The binder covers a largely helical surface of the UPF0147 protein DRP00_00935, where an exposed tryptophan and isoleucine lie among polar and charged side chains. The binder is a 65-residue miniprotein that meets this surface with its second and third helices. All structures and all differences in binding described here come from computation, and none has been measured.

Target sequence: MSMKLENIISLMDQIINDRTVPRNIRRAVEESKNALNGNDPPEVKLSTAISILDEIINDPNMPIYARTKIWNIVSMLEEKRRELG

Starting binder sequence: SPEEREFRRFRREIERFVRELPGEWGELMEAIYKAFLRALRLGNADLARRLYRGARKDYRRARAQ

Predicted starting complex, target first:
């Protein structure tokens, strides 16, 4: 994986380690990161990571700044997925 | 196609939302817009519709303030 994936994981870690972000959101982002670090084929990793984030994206309790970061992450993951295809 | 016309309209509306909302709301709309465009390029119509609905909801919320 390229340097872009490391940047994506860095953004994920910012959310995971931000105690002002609700726990269910932090957990979903961590699960998404774990999928990216797993052993599945790259396309499967990216699709799984995106799907997990999609489950929480409309949570009304999510702070605006966290939602913005998560949409940036989704956008980066979609771009990376397009590069493979 | 009717679906393509639907999504062109959604695209224009989200672009307007980005231009009309400053600060954190504007940044949110831009992030949603970028994700919406990528969903369309990947042929993920369900995600694109969901992103549009989310953008519209957040836009209404921002305007009510």
């Amino acid at each position: 994986m390229s340097m872009k994936l490391e940047n994506i994981i860095s953004l994920m870690d910012q959310i995971i380690n931000d105690r002002t972000v609700p726990r269910n959101i932090r957990r979903a982002v961590e699960e998404s990161k774990n999928a990216l670090n797993g052993n599945d084929p790259p396309e499967v990793k990216l699709s799984t990571a995106i799907s997990i984030l999609d489950e929480i994206i409309n949570d009304p309790n999510m702070p605006i700044y966290a939602r913005t970061k998560i949409w940036n992450i989704v956008s980066m993951l979609e771009e990376k997925r397009r590069e493979l295809g | 196609s009717p679906e393509e016309r639907e999504f062109r309209r959604f695209r224009r509306e989200i672009e307007r939302f980005v231009r009309e909302l400053p600060g954190e709301w504007g940044e949110l709309m831009e992030a949603i817009y970028k994700a919406f465009l990528r969903a369309l390029r990947l042929g993920n119509a369900d995600l694109a519709r969901r992103l549009y609905r989310g953008a519209r909801k957040d836009y209404r919320r921002a305007r009510a303030q």

In the starting model, binder helix 2 places Glu24, Trp25 and Leu28 around target Ile64, and Arg38 beside target Glu79. Binder Ile32 and Leu51 rest against target Trp71. Helix 3 forms salt bridges from Arg50 to target Asp54 and from Asp58 to target Arg67. Each candidate carries a change to the current lead, the best binder so far, which is initially the starting design.

R38Y leaves predicted binding about the same. Binder Arg38 forms a hydrogen bond with target Ser75 as well as a salt bridge with target Glu79, whereas tyrosine simply lies against Ser75. The ring's packing may offset the lost polar interactions, and the starting design remains the current lead.

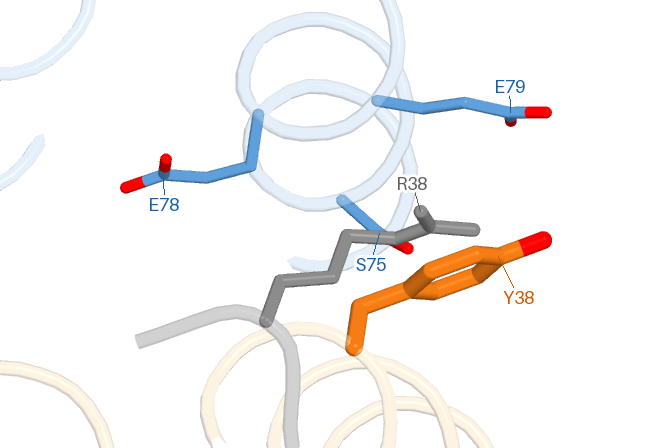
R38Y is shown with target Ser75, Glu78 and Glu79, with the old side chain in gray, the new one in orange and target residues in blue. Dashes in these pictures mark polar contacts in a single prediction; some don't hold up in repeat predictions, and the text doesn't count them.

I32W is predicted to weaken binding. Ile32, in binder helix 2, contacts target Trp71, and with tryptophan in its place the binder cannot be positioned reliably. A second indole is probably too bulky for the space beside the target's own, and the change is dropped.

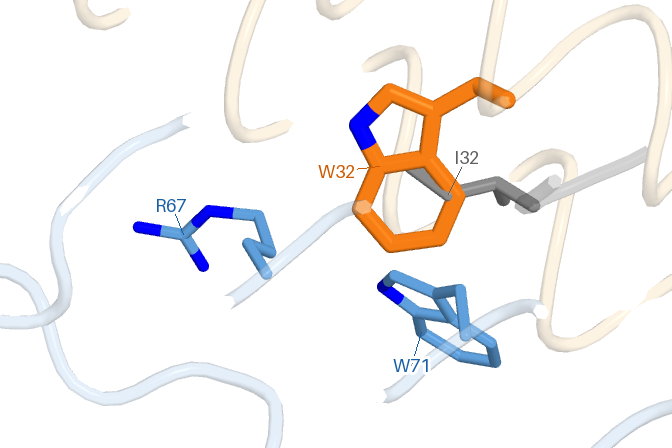
I32W is shown beside target Arg67 and Trp71.

L28I is computed to be unfavorable and is also set aside. From helix 2, binder Leu28 reaches target Ile64, Arg67 and Thr68, while the isoleucine variant has no well-defined binding mode. The two side chains are equal in size, which suggests that the site is sensitive to where the chain branches.

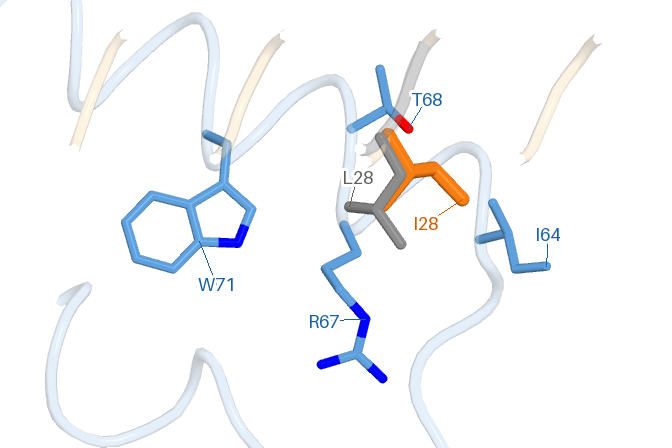
The L28I variant is laid onto the earlier design's pose, with target Ile64, Arg67, Thr68 and Trp71.

D58S is expected to reduce affinity. Asp58, in binder helix 3, pairs with target Arg67, and the placement of the serine variant is uncertain. Short, neutral serine cannot form that salt bridge, and it may leave repulsion between target Arg67 and nearby binder Arg61 uncompensated. The current lead keeps its aspartate.

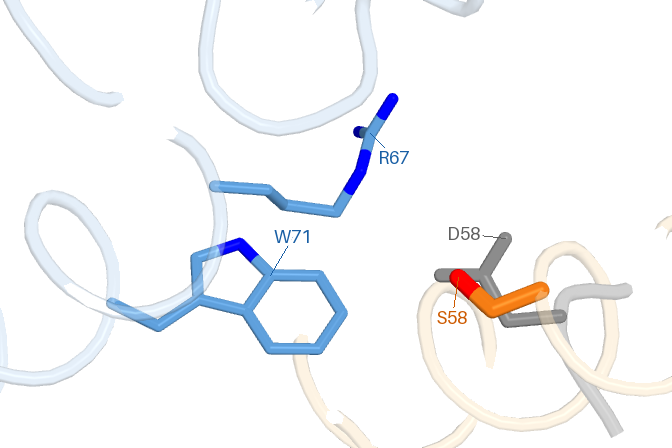
D58S is drawn with target Arg67 and Trp71.

The A31L candidate is predicted to bind worse. Ala31, in binder helix 2, only grazes target Thr68 and Asn72, and leucine there yields no dependable model of the complex. The gap may be too narrow for leucine, and the change is not kept.

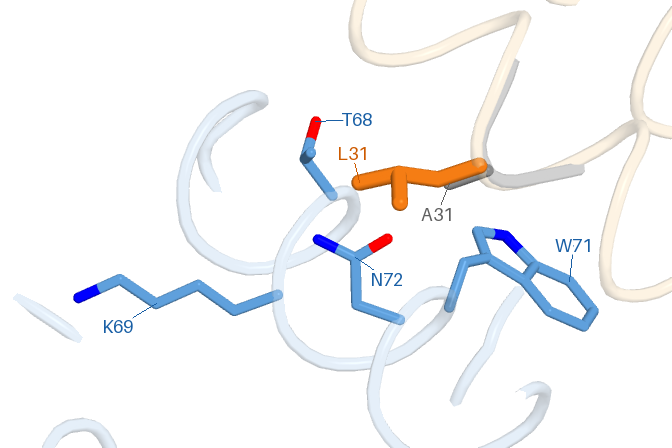
The A31L variant is overlaid on the earlier design's pose, near target Thr68, Lys69, Trp71 and Asn72.

A31T is predicted to strengthen binding greatly. Where alanine hardly reached the target, binder Thr31 sits against target Thr68. Taken with the leucine result, this suggests room for a modestly larger side chain, and threonine's hydroxyl may also suit the polar surroundings. This candidate becomes the current lead.

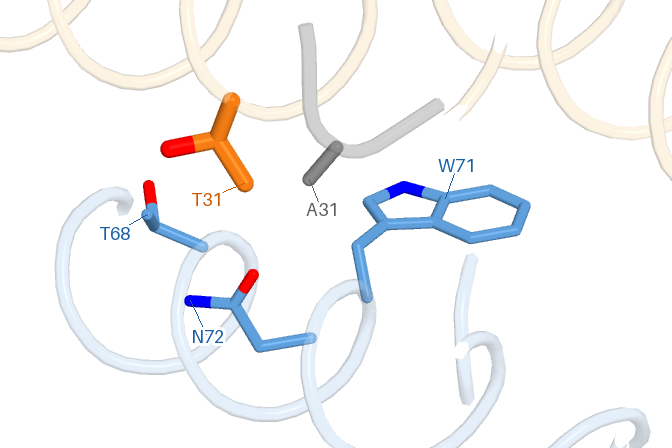
A31T is shown with target Thr68, Trp71 and Asn72.

L47P is far inferior by the score and is discarded. In the current lead, Leu47 of binder helix 3 lies against target Glu78, but the proline variant finds no convincing position on the target. Proline lacks the amide hydrogen used in helical hydrogen bonding, so it may distort the helix as well as remove the leucine contact.

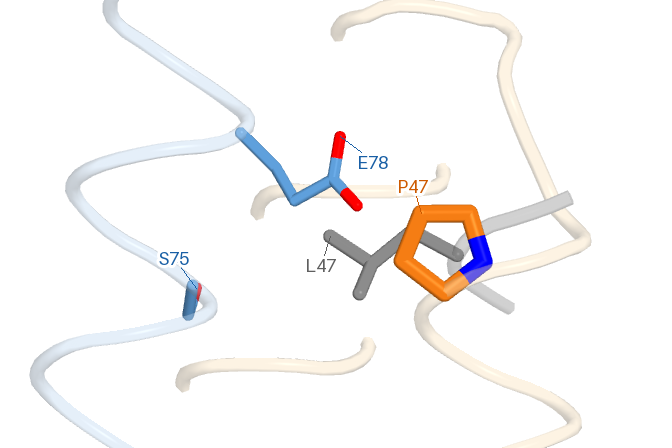
L47P appears alongside target Ser75 and Glu78.

With I32T, predicted binding is much weaker. Binder residue 32 loses its contact with target Trp71 and only brushes target Thr68. The binder shifts, gaining contacts with target Tyr65 and Asn72, while its Glu24, Asn44 and Leu47 leave target Ile64, Arg82 and Glu78, respectively. Threonine is probably too small and polar to cover the indole, so Ile32 stays.

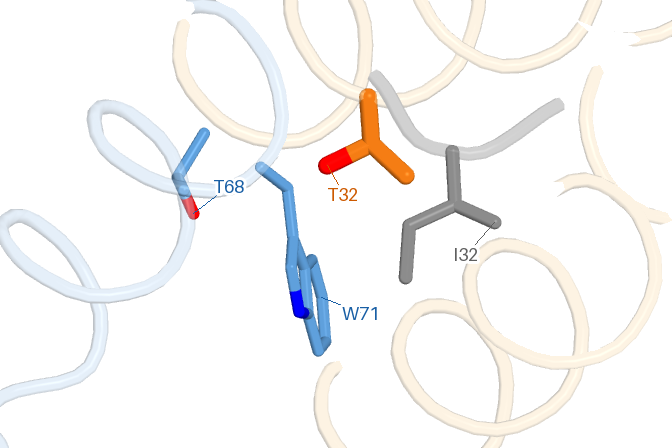
I32T is shown next to target Thr68 and Trp71.

K57I is expected to reduce affinity. Lys57, in binder helix 3, makes marginal contact with target Asn58. Isoleucine fits more closely against that residue, but binder Arg38 loses its packing against target Glu79. These contacts do not clearly explain the result, and the current lead stands.

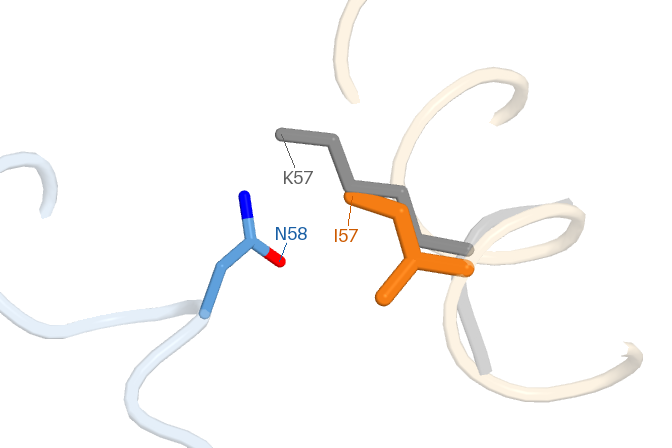
K57I is drawn with target Asn58.

K57E is likewise computed to be unfavorable. The glutamate skims target Arg67 instead of Asn58, and the binder moves toward target Tyr65 and Asn72. Binder Glu24 and Leu28 part from target Ile64, and binder Asn44 from target Arg82. Reversing the charge may encourage a poorer alignment, and lysine is retained.

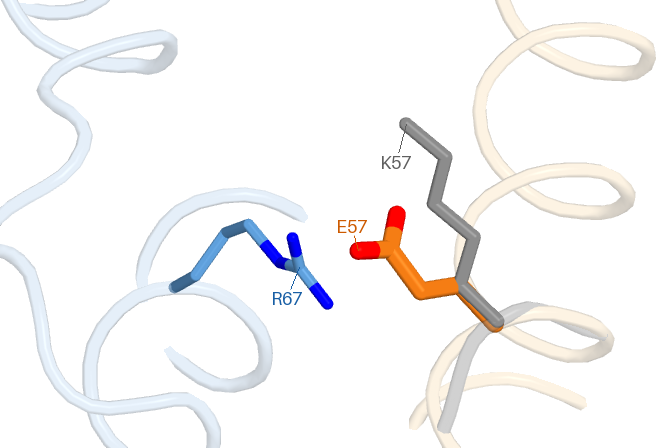
K57E is shown with target Arg67, with the old binder laid onto the new pose.

The E24W candidate is predicted to bind far worse. Glu24, in binder helix 2, rests on target Ile64, whereas tryptophan makes no consistent contact with the target. The binder slides so that its Leu28 exchanges target Ile64 for Tyr65, and despite new contacts with target Thr68 and Asn72, packing at target Glu78 and Arg82 is lost. The large ring apparently cannot occupy the glutamate's place, and the change is rejected.

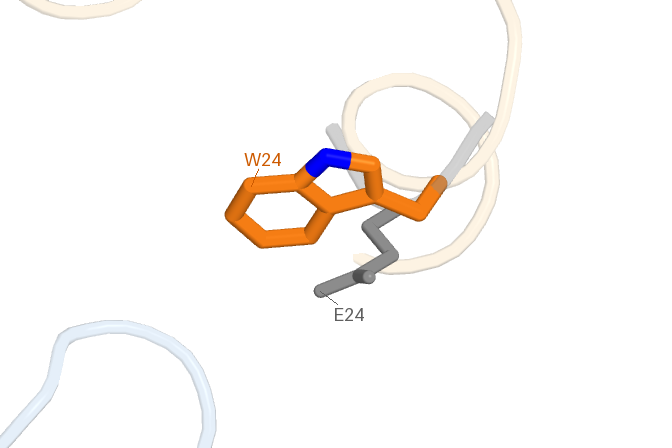
E24W is shown with the old binder laid onto the new pose and no target residue near enough to draw.

D58E is expected to enhance affinity substantially. Binder Glu58 preserves the salt bridge and packing with target Arg67, and it also lies against target Trp71 and forms a hydrogen bond to it. The extra methylene plausibly lets the carboxylate reach the indole NH without leaving the arginine. Further contacts appear between binder Leu28 and target Trp71, binder Thr31 and target Asn72, and binder Arg61 and target Arg67. The current lead is now A31T+D58E.

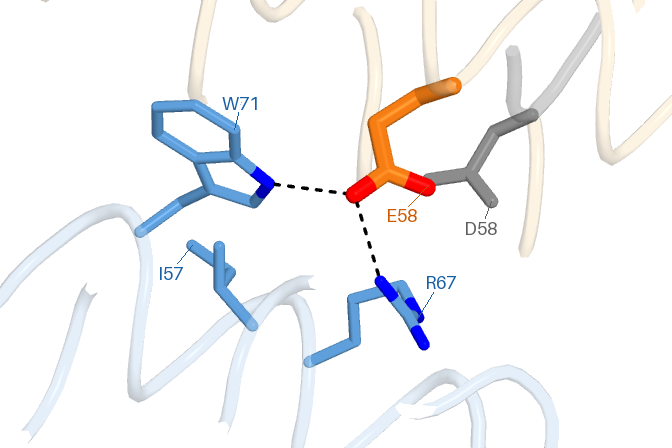
D58E is shown among target Ile57, Arg67 and Trp71.

On this background, R38Y is predicted to weaken binding. Binder Arg38 has packing and a salt bridge with target Glu79, while tyrosine makes only glancing contact with target Met1 and Glu79. Binder Asn44 and Leu47 now engage that glutamate, apparently without making up the loss. Unlike in the starting design, the ring does not settle against target Ser75, which may explain the different outcome. Arg38 is kept.

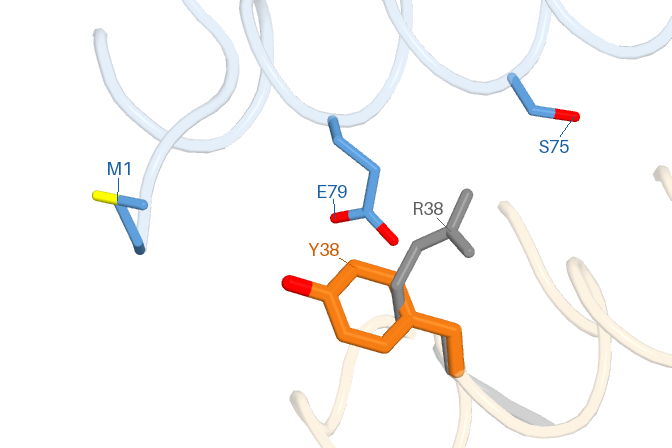
R38Y is drawn with target Met1, Ser75 and Glu79.

K57I, applied to the current lead, is about level by the score. Binder Lys57 here donates a hydrogen bond to target Asn58, which isoleucine scarcely reaches. That bond therefore seems to contribute little, but the change offers no predicted gain and is not adopted.

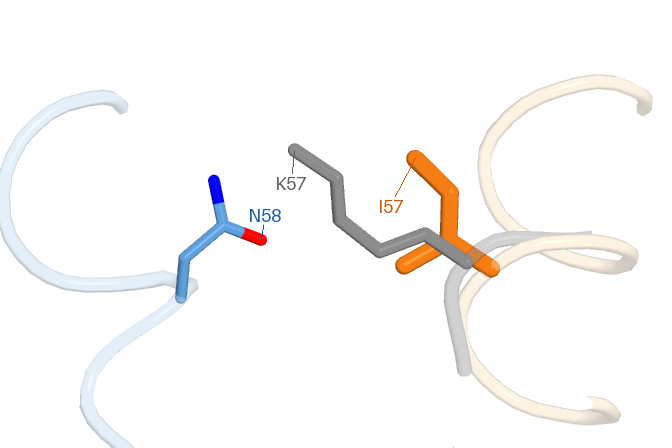
K57I is shown beside target Asn58.

E24I is computed to be strongly unfavorable. Isoleucine at binder position 24 touches target Ile64 as glutamate did, but binder Leu28 loses its contact with target Trp71. This hardly accounts for so large an effect. Since tryptophan also fares badly here, glutamate's charge or flexibility may matter, and it remains in place.

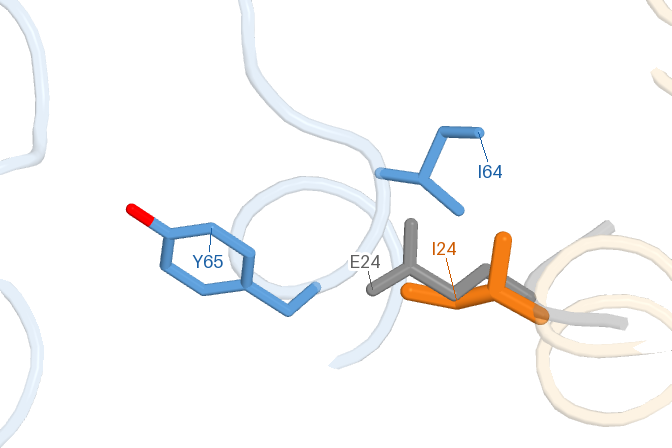
E24I appears with target Ile64 and Tyr65.

A large loss of affinity is expected from I32R, which is not carried forward. Binder Ile32 offers a compact nonpolar surface to target Trp71, and the long, charged arginine leaves the arrangement of the complex unresolved. Together with the tryptophan and threonine variants, this implies that the position needs both moderate size and hydrophobicity.

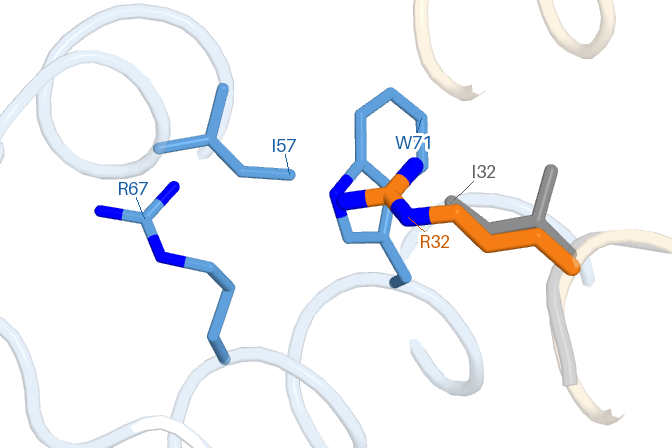
The I32R variant is laid onto the earlier design's pose, with target Ile57, Arg67 and Trp71.

The R50K candidate is predicted to bind better. In the current lead, Arg50 of binder helix 3 forms salt bridges with target Asp54 and Glu78, and lysine keeps the same partners. The contacts thus do not explain the gain, although the compact ammonium group may fit more easily between the carboxylates. The change joins the current lead.

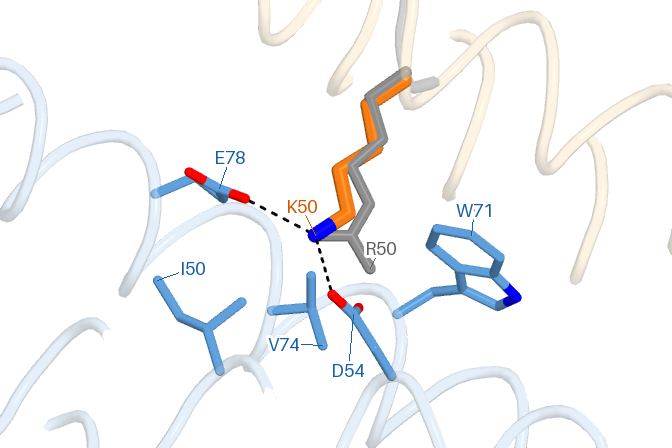
R50K is shown with target Ile50, Asp54, Trp71, Val74 and Glu78.

G43W has essentially no effect on predicted affinity. Gly43, in the loop joining binder helices 2 and 3, forms a backbone hydrogen bond with target Arg82, and tryptophan does the same. A main-chain interaction presumably depends little on the side chain, and the current lead retains glycine.

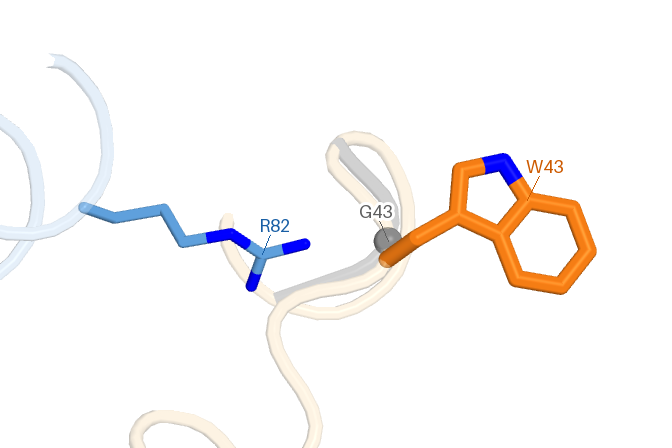
G43W is drawn next to target Arg82.

The best design overall is A31T+R50K+D58E. It is predicted to bind far better than the starting design, and its interface is modelled with confidence.

Final binder sequence: SPEEREFRRFRREIERFVRELPGEWGELMETIYKAFLRALRLGNADLARKLYRGARKEYRRARAQ

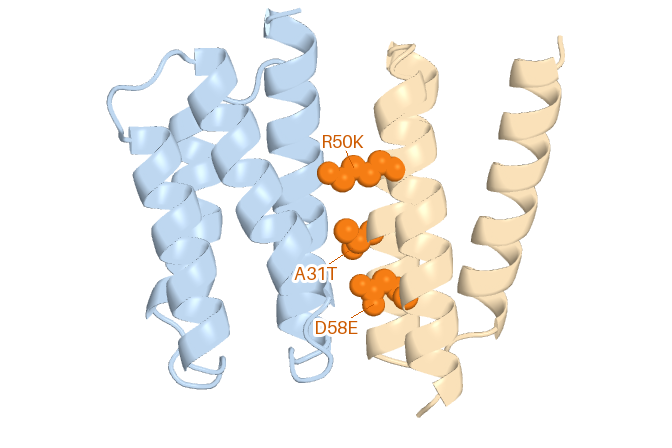
The whole final complex is shown with the target in pale blue, the binder in pale orange and the side chains changed by A31T+R50K+D58E as orange spheres.

For this target, the predictions favor a closely fitted nonpolar center, with binder Leu28, Ile32 and Leu51 against target Trp71, and binder Glu24, Trp25 and Leu28 around target Ile64. The largest predicted gains come from small extensions: threonine at binder position 31 to meet target Thr68 and Asn72, and glutamate at binder position 58 to reach both Arg67 and Trp71 of the target. Complementary charges are preferred around this center, with binder Lys50 between target Asp54 and Glu78 and binder Arg38 beside target Glu79. On the binder, the predictions disfavor bulky replacements at 31 and 32, polar or charged residues at 32, altered branching at 28, hydrophobic replacements at 24, loss of the acid at 58, an acid at 57 and proline at 47 in helix 3.